# Nanobody variants against a bacterial DUF4314 domain-containing protein

Target, the DUF4314 protein: MSRGQVEYLKRQYPPGTRVQLDSMGDDPRPIPAGTKGTVIAVDDIGQLHVNFDNGRSLGICPEVDSFHKISEQTESQELKMSM

Starting nanobody: QVQLVESGGGLVQAGGSLRLSCAASGFTSNDRPMAWFRRAPGKEREFVAAIIGSGSFPYYTDSVKGRFTISRDHAKNTVSLQMNSLRPEDTAVYYCARSRKRGWDNYEESYDYWGQGTRVTVSA

The predicted pose of the binder on its target:
Amino acid sequence: MSRGQVEYLKRQYPPGTRVQLDSMGDDPRPIPAGTKGTVIAVDDIGQLHVNFDNGRSLGICPEVDSFHKISEQTESQELKMSM
Amino acid sequence: QVQLVESGGGLVQAGGSLRLSCAASGFTSNDRPMAWFRRAPGKEREFVAAIIGSGSFPYYTDSVKGRFTISRDHAKNTVSLQMNSLRPEDTAVYYCARSRKRGWDNYEESYDYWGQGTRVTVSA
């Protein structure tokens, strides 16, 4: 991943950004698809370090993992529907 | 032969400090995250802290934030855990671990190399 791509990721995923995992690459205990989390930071090699709501905290990578940003409004609607 | 060796454990009074060190040898690179886990008597091993290969972006479990500092010295190929304001509940065997991934992870299954542990006892 180039320095320009890393700088782009840092701008798109500032600390506090909410994300939802769509799929993980190879992992011994994959986080379930749909799990939400909060970005802590993007590091200098392009890993998004995320505190997931299920208690797992790890670095994910756009090159091998699939995720998307979510808003507080979308998150609130989903929580009400699951209750 | 790849190896992780912890040192610096011991007996200390509550409120005291200890510095743990983990020497890594035999690895072809030092670009993987390193972490500390601990096992208290009668409990499962739990995550304490991690740091990525560059020596930036530390991460801590909530119970040690503000008291423990993880750091990395590439020249010496070591990872250290400075433990301040120690409490009796910090009593455990502390393990150094090396991740198979480039980002840190608080799940122990993501770590493929482990030290033998160093014992820390915090007396009231």

The site is mostly β-strand. The target offers packing surface around I40, A41 and H49 and exposed backbone from G55 to G59, with acids (D27, D43, D44) and arginines (R29, R56) alongside. The nanobody meets it with CDR2 and CDR3. Numbering is sequential along each chain, not an antibody scheme.

All structures and binding effects here are model predictions, and experiments might disagree. Every edit is to the nanobody, and each variant is built on the best design so far, the parent.

## F57L

F57 in CDR2 lies against target A41, V42 and D43. Here F57L raises predicted binding, and the variant becomes the parent. Leucine keeps target A41 and trades the other two for H49. It probably fits this surface better, enough to offset hydrogen bonds lost by binder Y59 and S110.

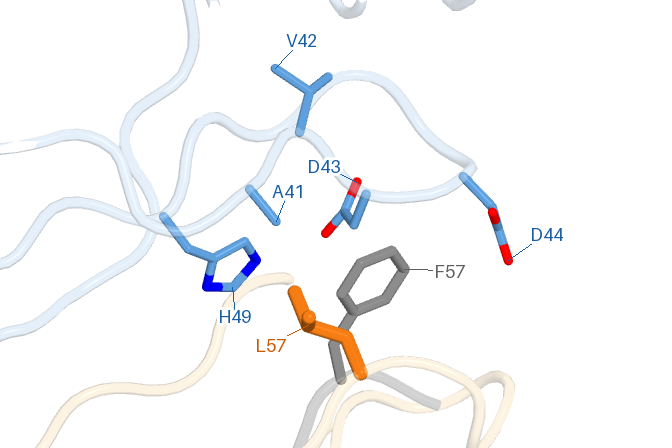
F57L near target A41, V42, D43 and H49, with the old side chain gray, the new one orange and target residues blue. Throughout, dashed lines are the polar contacts of just the one model drawn; the description keeps to bonds found in a majority of the models.

## G103A

G103 in CDR3 just grazes target Q47, H49 and G59. Once alanine is in place, the nanobody is predicted to bind much more loosely. The new methyl meets target G59, so it may crowd a close approach, or the loop may need glycine's backbone freedom.

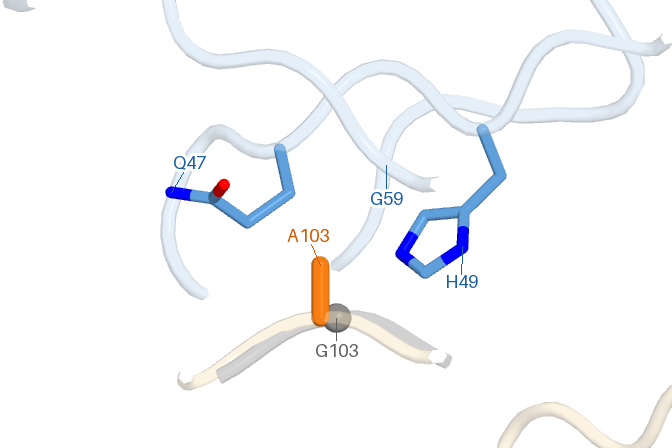
G103A beside target Q47, H49 and G59.

## L57R

Binder L57 rests on target A41 and H49. Set against the parent, L57R is far inferior in modelled binding. No reliable bound arrangement emerges; a long, charged side chain presumably suits this small packing site poorly.

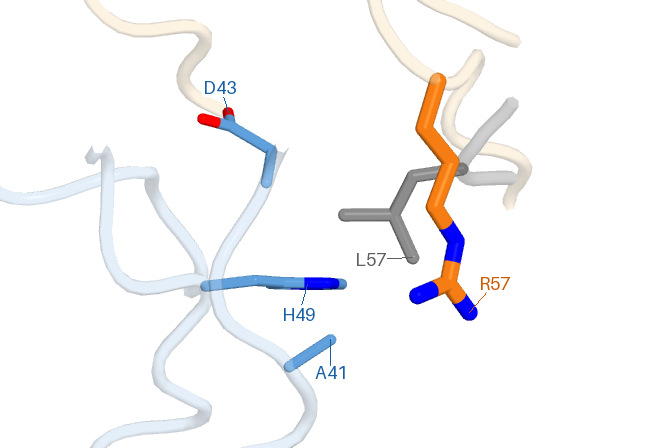
L57R with target A41, D43 and H49.

## D105R

D105 in CDR3 forms a salt bridge with target R56 and touches L58, but also sits near the target's like-charged D27. The probable effect of D105R is a severe impairment. The complex is too uncertain to read, but I suspect that facing target R56 with another positive charge costs more than pairing with D27 could repay.

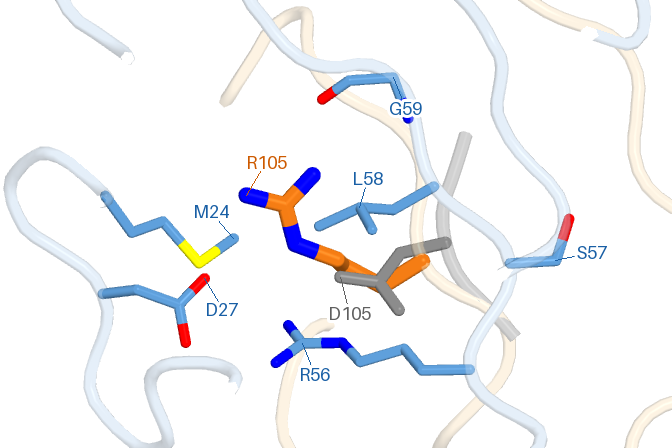
D105R laid onto the parent's pose, near target D27, R56 and L58.

## W104L

W104 in CDR3 spans target I40, H49, S57 and L58, hydrogen-bonds to H49 and pairs backbones with G59. For W104L, the predicted outcome is a large loss of affinity. The nanobody cannot be placed with confidence, plausibly because leucine covers so much less surface than an indole.

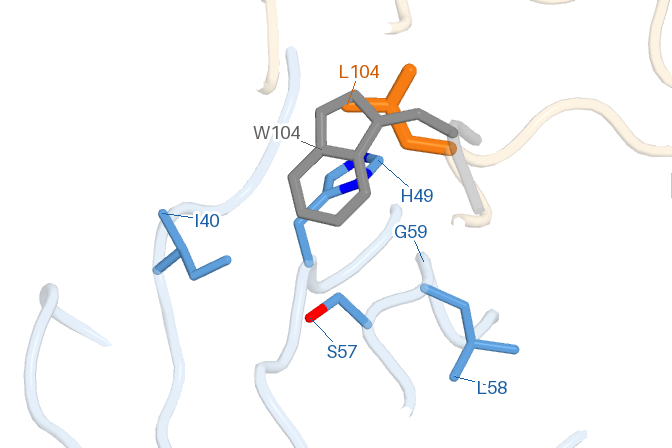
W104L among target I40, H49, S57, L58 and G59.

## L57V

Valine shortens the leucine that contacts target A41 and H49. Here L57V sharply lowers predicted binding. There is no dependable structure to inspect, though valine, branching close to the backbone, may lack the reach to bridge those residues.

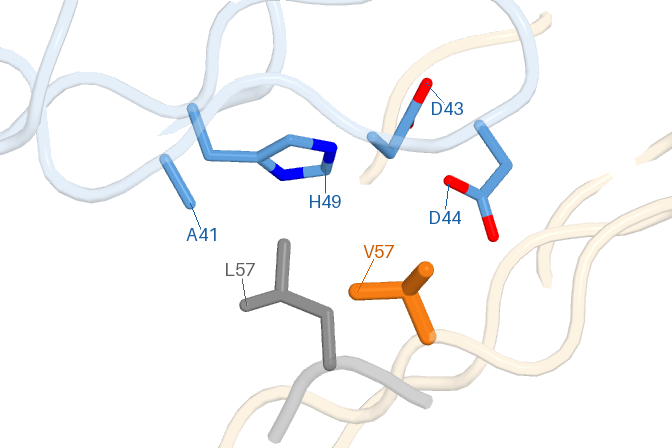
L57V near target A41, D43 and H49.

## I52T

I52 in CDR2 leans on target D43. With threonine there, the nanobody is expected to bind more tightly, and the edit is kept. T52 only brushes target D43 and H49. Binder Y59 regains its hydrogen bond to target S57, while binder W104 loses its bond to H49. A smaller, polar residue is probably an easier neighbor for a carboxylate.

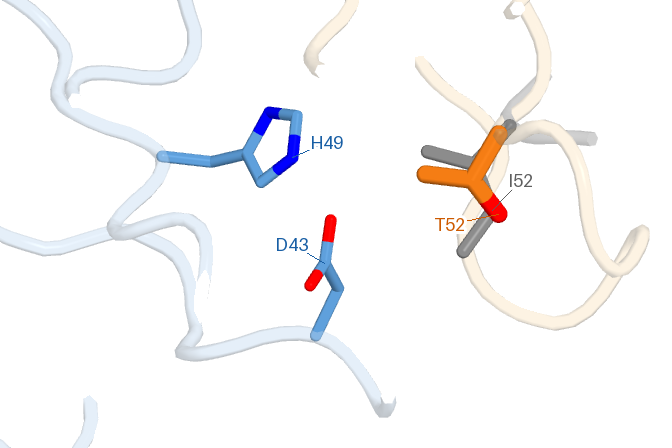
I52T beside target D43 and H49.

## S54T, Y59F and Y107D

In CDR2, S54 skims target D44, and Y59 lies on target I40 and S57, hydrogen-bonding to the latter. In CDR3, Y107 rests against target R29 and R56. Compared with the parent, this variant has superior computed binding, so all three edits carry forward.

T54 stays marginal, F59 keeps the packing without the hydrogen bond, and D107 forms salt bridges to both target arginines. That charge pairing is an attractive explanation, but the variant cannot apportion credit among its edits.

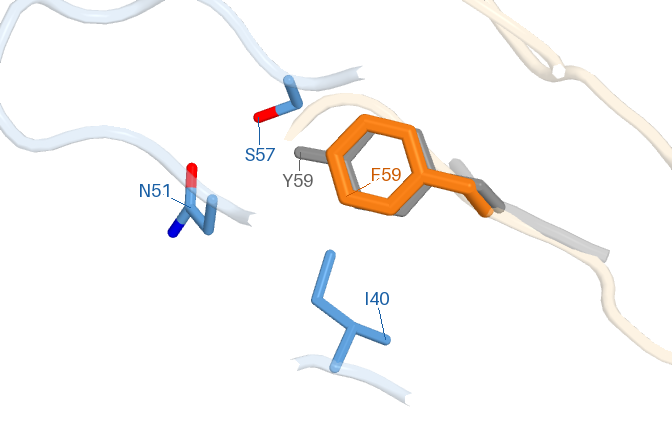
Y59F with target I40, N51 and S57.

## G103A

In this parent, binder G103 still lightly touches target Q47, H49 and G59. The likely effect of G103A is again a major impairment. This time no trustworthy pose results. Seeing the loss in two backgrounds suggests a local need for glycine.

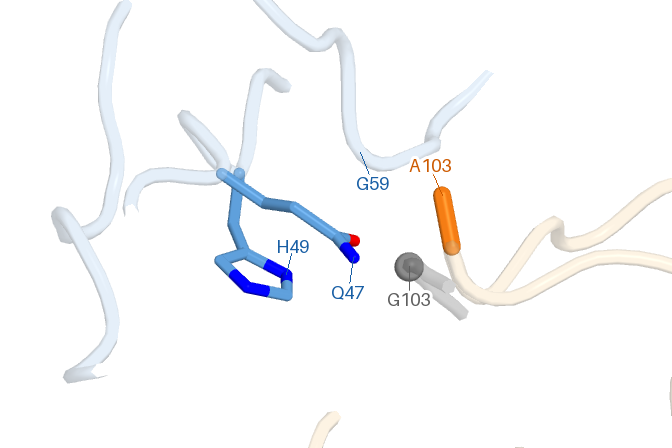
G103A near target Q47, H49 and G59.

## L57F

This edit restores the starting phenylalanine where leucine meets target A41 and H49. The prediction for L57F is a large loss of affinity. The ring returns to target A41, V42 and D43, and other contacts shift: binder F59 moves from target S57 to H49, and binder R102 stops packing against target I45 and Q47. Despite new hydrogen bonds from binder R102 and W104, the extra bulk seems to disturb the fit.

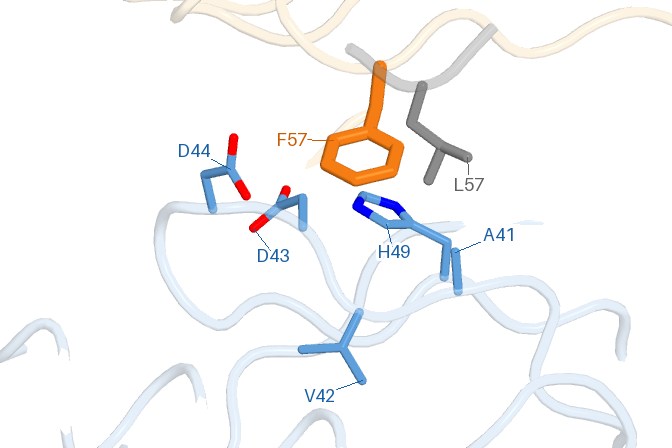
L57F among target A41, V42, D43 and H49.

## W104F

Binder W104 covers target I40, H49, S57 and L58, and phenylalanine is a smaller aromatic. Here W104F greatly lowers modelled binding. F104 retains target S57, L58 and the backbone bond to G59, but loses I40 and H49. Together with the leucine variant, this suggests that the indole's full breadth matters.

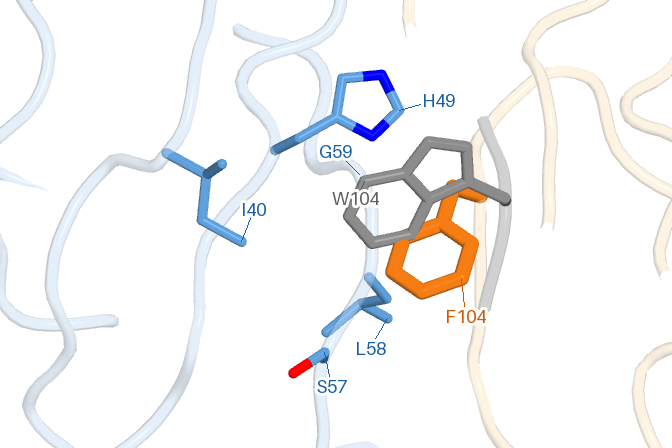
W104F with target I40, H49, S57, L58 and G59.

## S56N

S56 in CDR2 hydrogen-bonds to target D44. Once asparagine replaces it, the nanobody is predicted to bind far more loosely. N56 finds no lasting partner, and binder R102 slips off target Q47. The short hydroxyl probably meets the aspartate in a geometry the amide cannot copy.

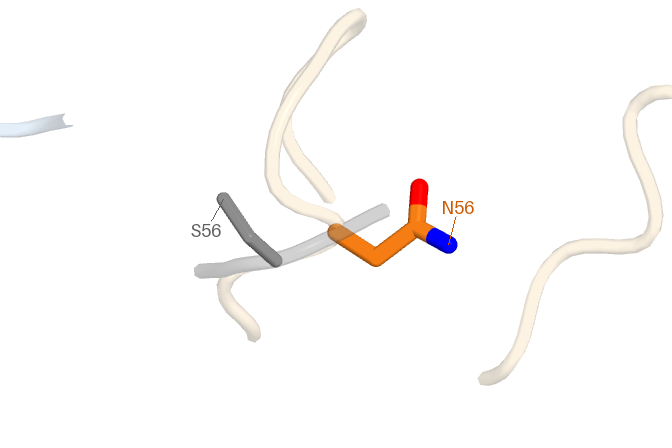
S56N with the parent laid onto the variant's pose and no target residue close enough to draw.

## T54R, R102N and E109H

Binder T54 grazes target D44 and I45, binder R102 lies along target I45 and Q47, and binder E109 pairs with target R29. Against the parent, this variant's predicted binding is far inferior. R54 gains packing against I45, but N102 hardly reaches its partners, and H109 touches R29 without a salt bridge. Either loss could matter, as could the new arginine.

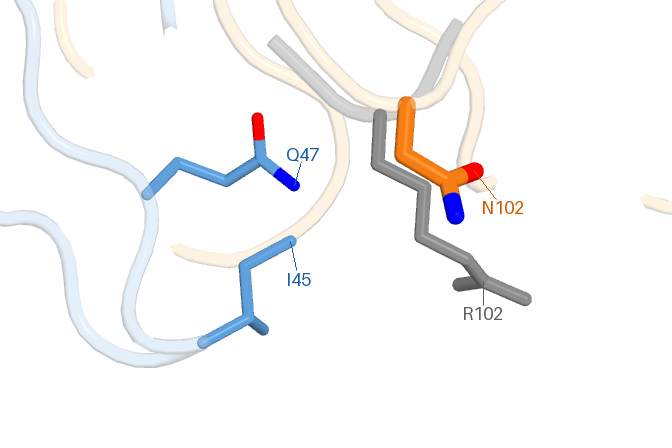
R102N beside target I45 and Q47.

## K101L

K101 in CDR3 makes a salt bridge with target D27 while sitting near the target's positive R56. K101L is a probable impairment, and a large one. Its placement is unresolved, but the salt bridge is presumably worth more than any relief from repulsion.

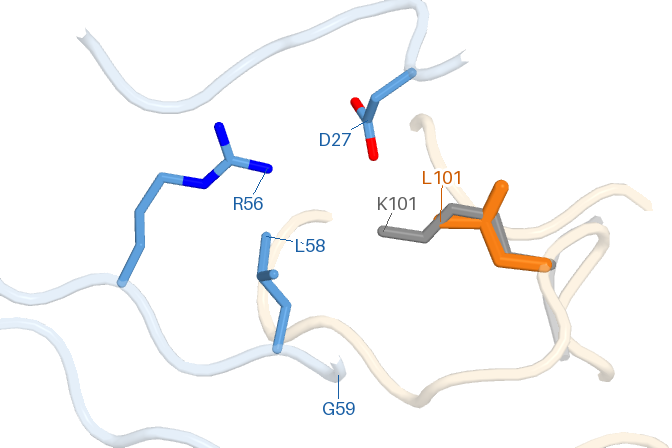
K101L near target D27, R56 and L58.

## K101N, R102I and D107E

Binder K101 pairs with target D27, binder R102 contacts target I45 and Q47, and binder D107 bridges target R29 and R56. For these edits together, the predicted outcome is a steep loss of affinity. I102 preserves the packing, but N101 has no stable contact, and E107 touches R56 with neither salt bridge. The missing ion pairs are the likely cause, though no edit is isolated.

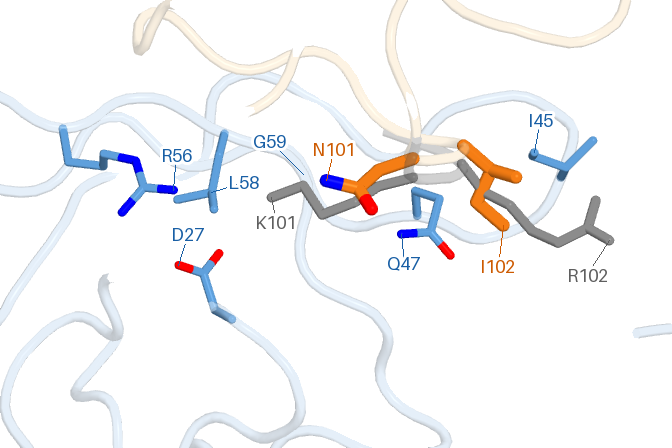
R102I and K101N with target D27, I45, Q47 and R56.

## T52I, F59M and N106D

Binder T52 brushes target D43 and H49, and binder F59 sits on target I40 and S57. N106 in CDR3 lies along target R56 and S57, hydrogen-bonding to the backbone of G55 and S57. Here the three edits strongly lower predicted binding. The pose is too uncertain for contacts to explain why. Aspartate lacks asparagine's side-chain donor, but losing the ring or restoring isoleucine may also contribute.

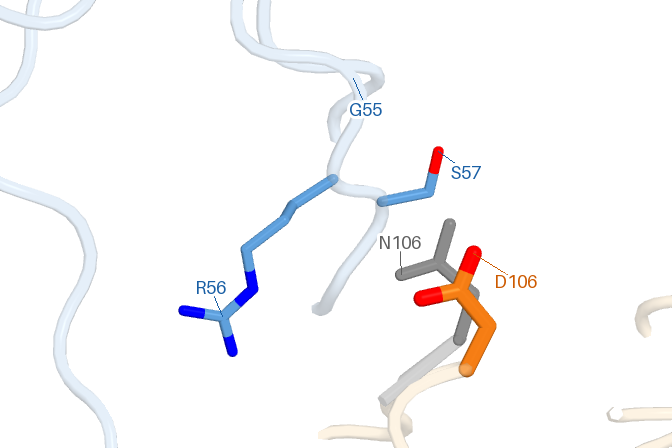
N106D beside target G55, R56 and S57.

## D107N

Binder D107 pairs with target R29 and R56; asparagine keeps its shape without the charge. With D107N in place, the nanobody is expected to bind much more loosely. No convincing complex emerges, but so conservative an edit points to the charge itself as important.

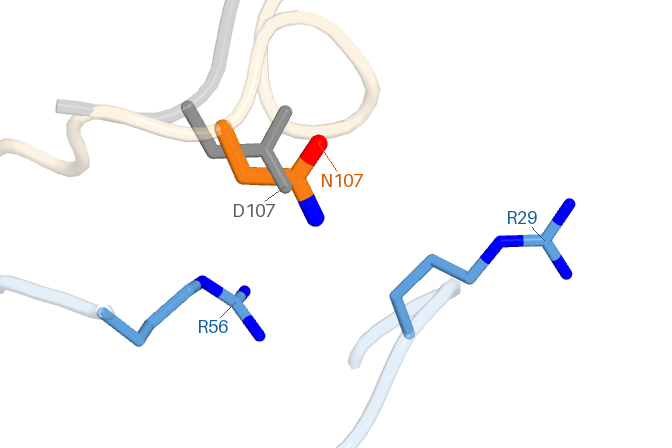
D107N with target R29 and R56.

## D105N

The same substitution now goes to binder D105, which pairs with target R56, touches L58 and lies near D27. Set against the parent, D105N is far inferior in computed binding. Its contacts cannot be read reliably. As with arginine here, giving up the salt bridge appears to outweigh easing the repulsion from target D27.

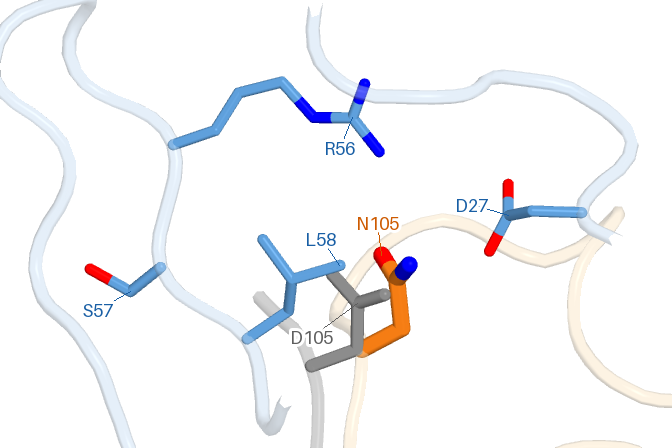
D105N near target D27, R56, S57 and L58.

## The overall best design

The best variant carries I52T, S54T, F57L, Y59F and Y107D, and is predicted to bind far better than the start.

Its sequence: QVQLVESGGGLVQAGGSLRLSCAASGFTSNDRPMAWFRRAPGKEREFVAAITGTGSLPFYTDSVKGRFTISRDHAKNTVSLQMNSLRPEDTAVYYCARSRKRGWDNDEESYDYWGQGTRVTVSA

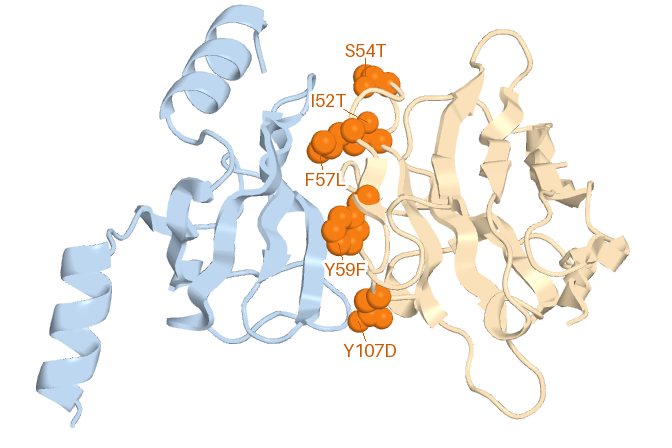
The whole final complex, target pale blue and nanobody pale orange, with side chains that differ from the start as orange spheres.

## What this target wants from a binder

The predictions favor a CDR3 that lies closely along the target's G55–G59 strand, with glycine at 103, a broad tryptophan at 104 and, on less direct evidence, asparagine at 106 to bond with the backbone. Around that core they favor matched charges: K101 for target D27, D105 for target R56, and D107 for target R29 and R56. Binder E109 adds a salt bridge and R102 adds packing, though neither is tested alone.

In CDR2 they favor leucine at 57 against target A41 and H49, threonine at 52 beside target D43, and serine at 56 for target D44. An aromatic ring at 59 covers target I40, with its separate contribution unknown.

They disfavor adding bulk at binder position 103, shrinking W104, lengthening S56, replacing L57 with something bulkier, shorter or charged, and removing a salt-bridging charge merely because a like charge sits nearby.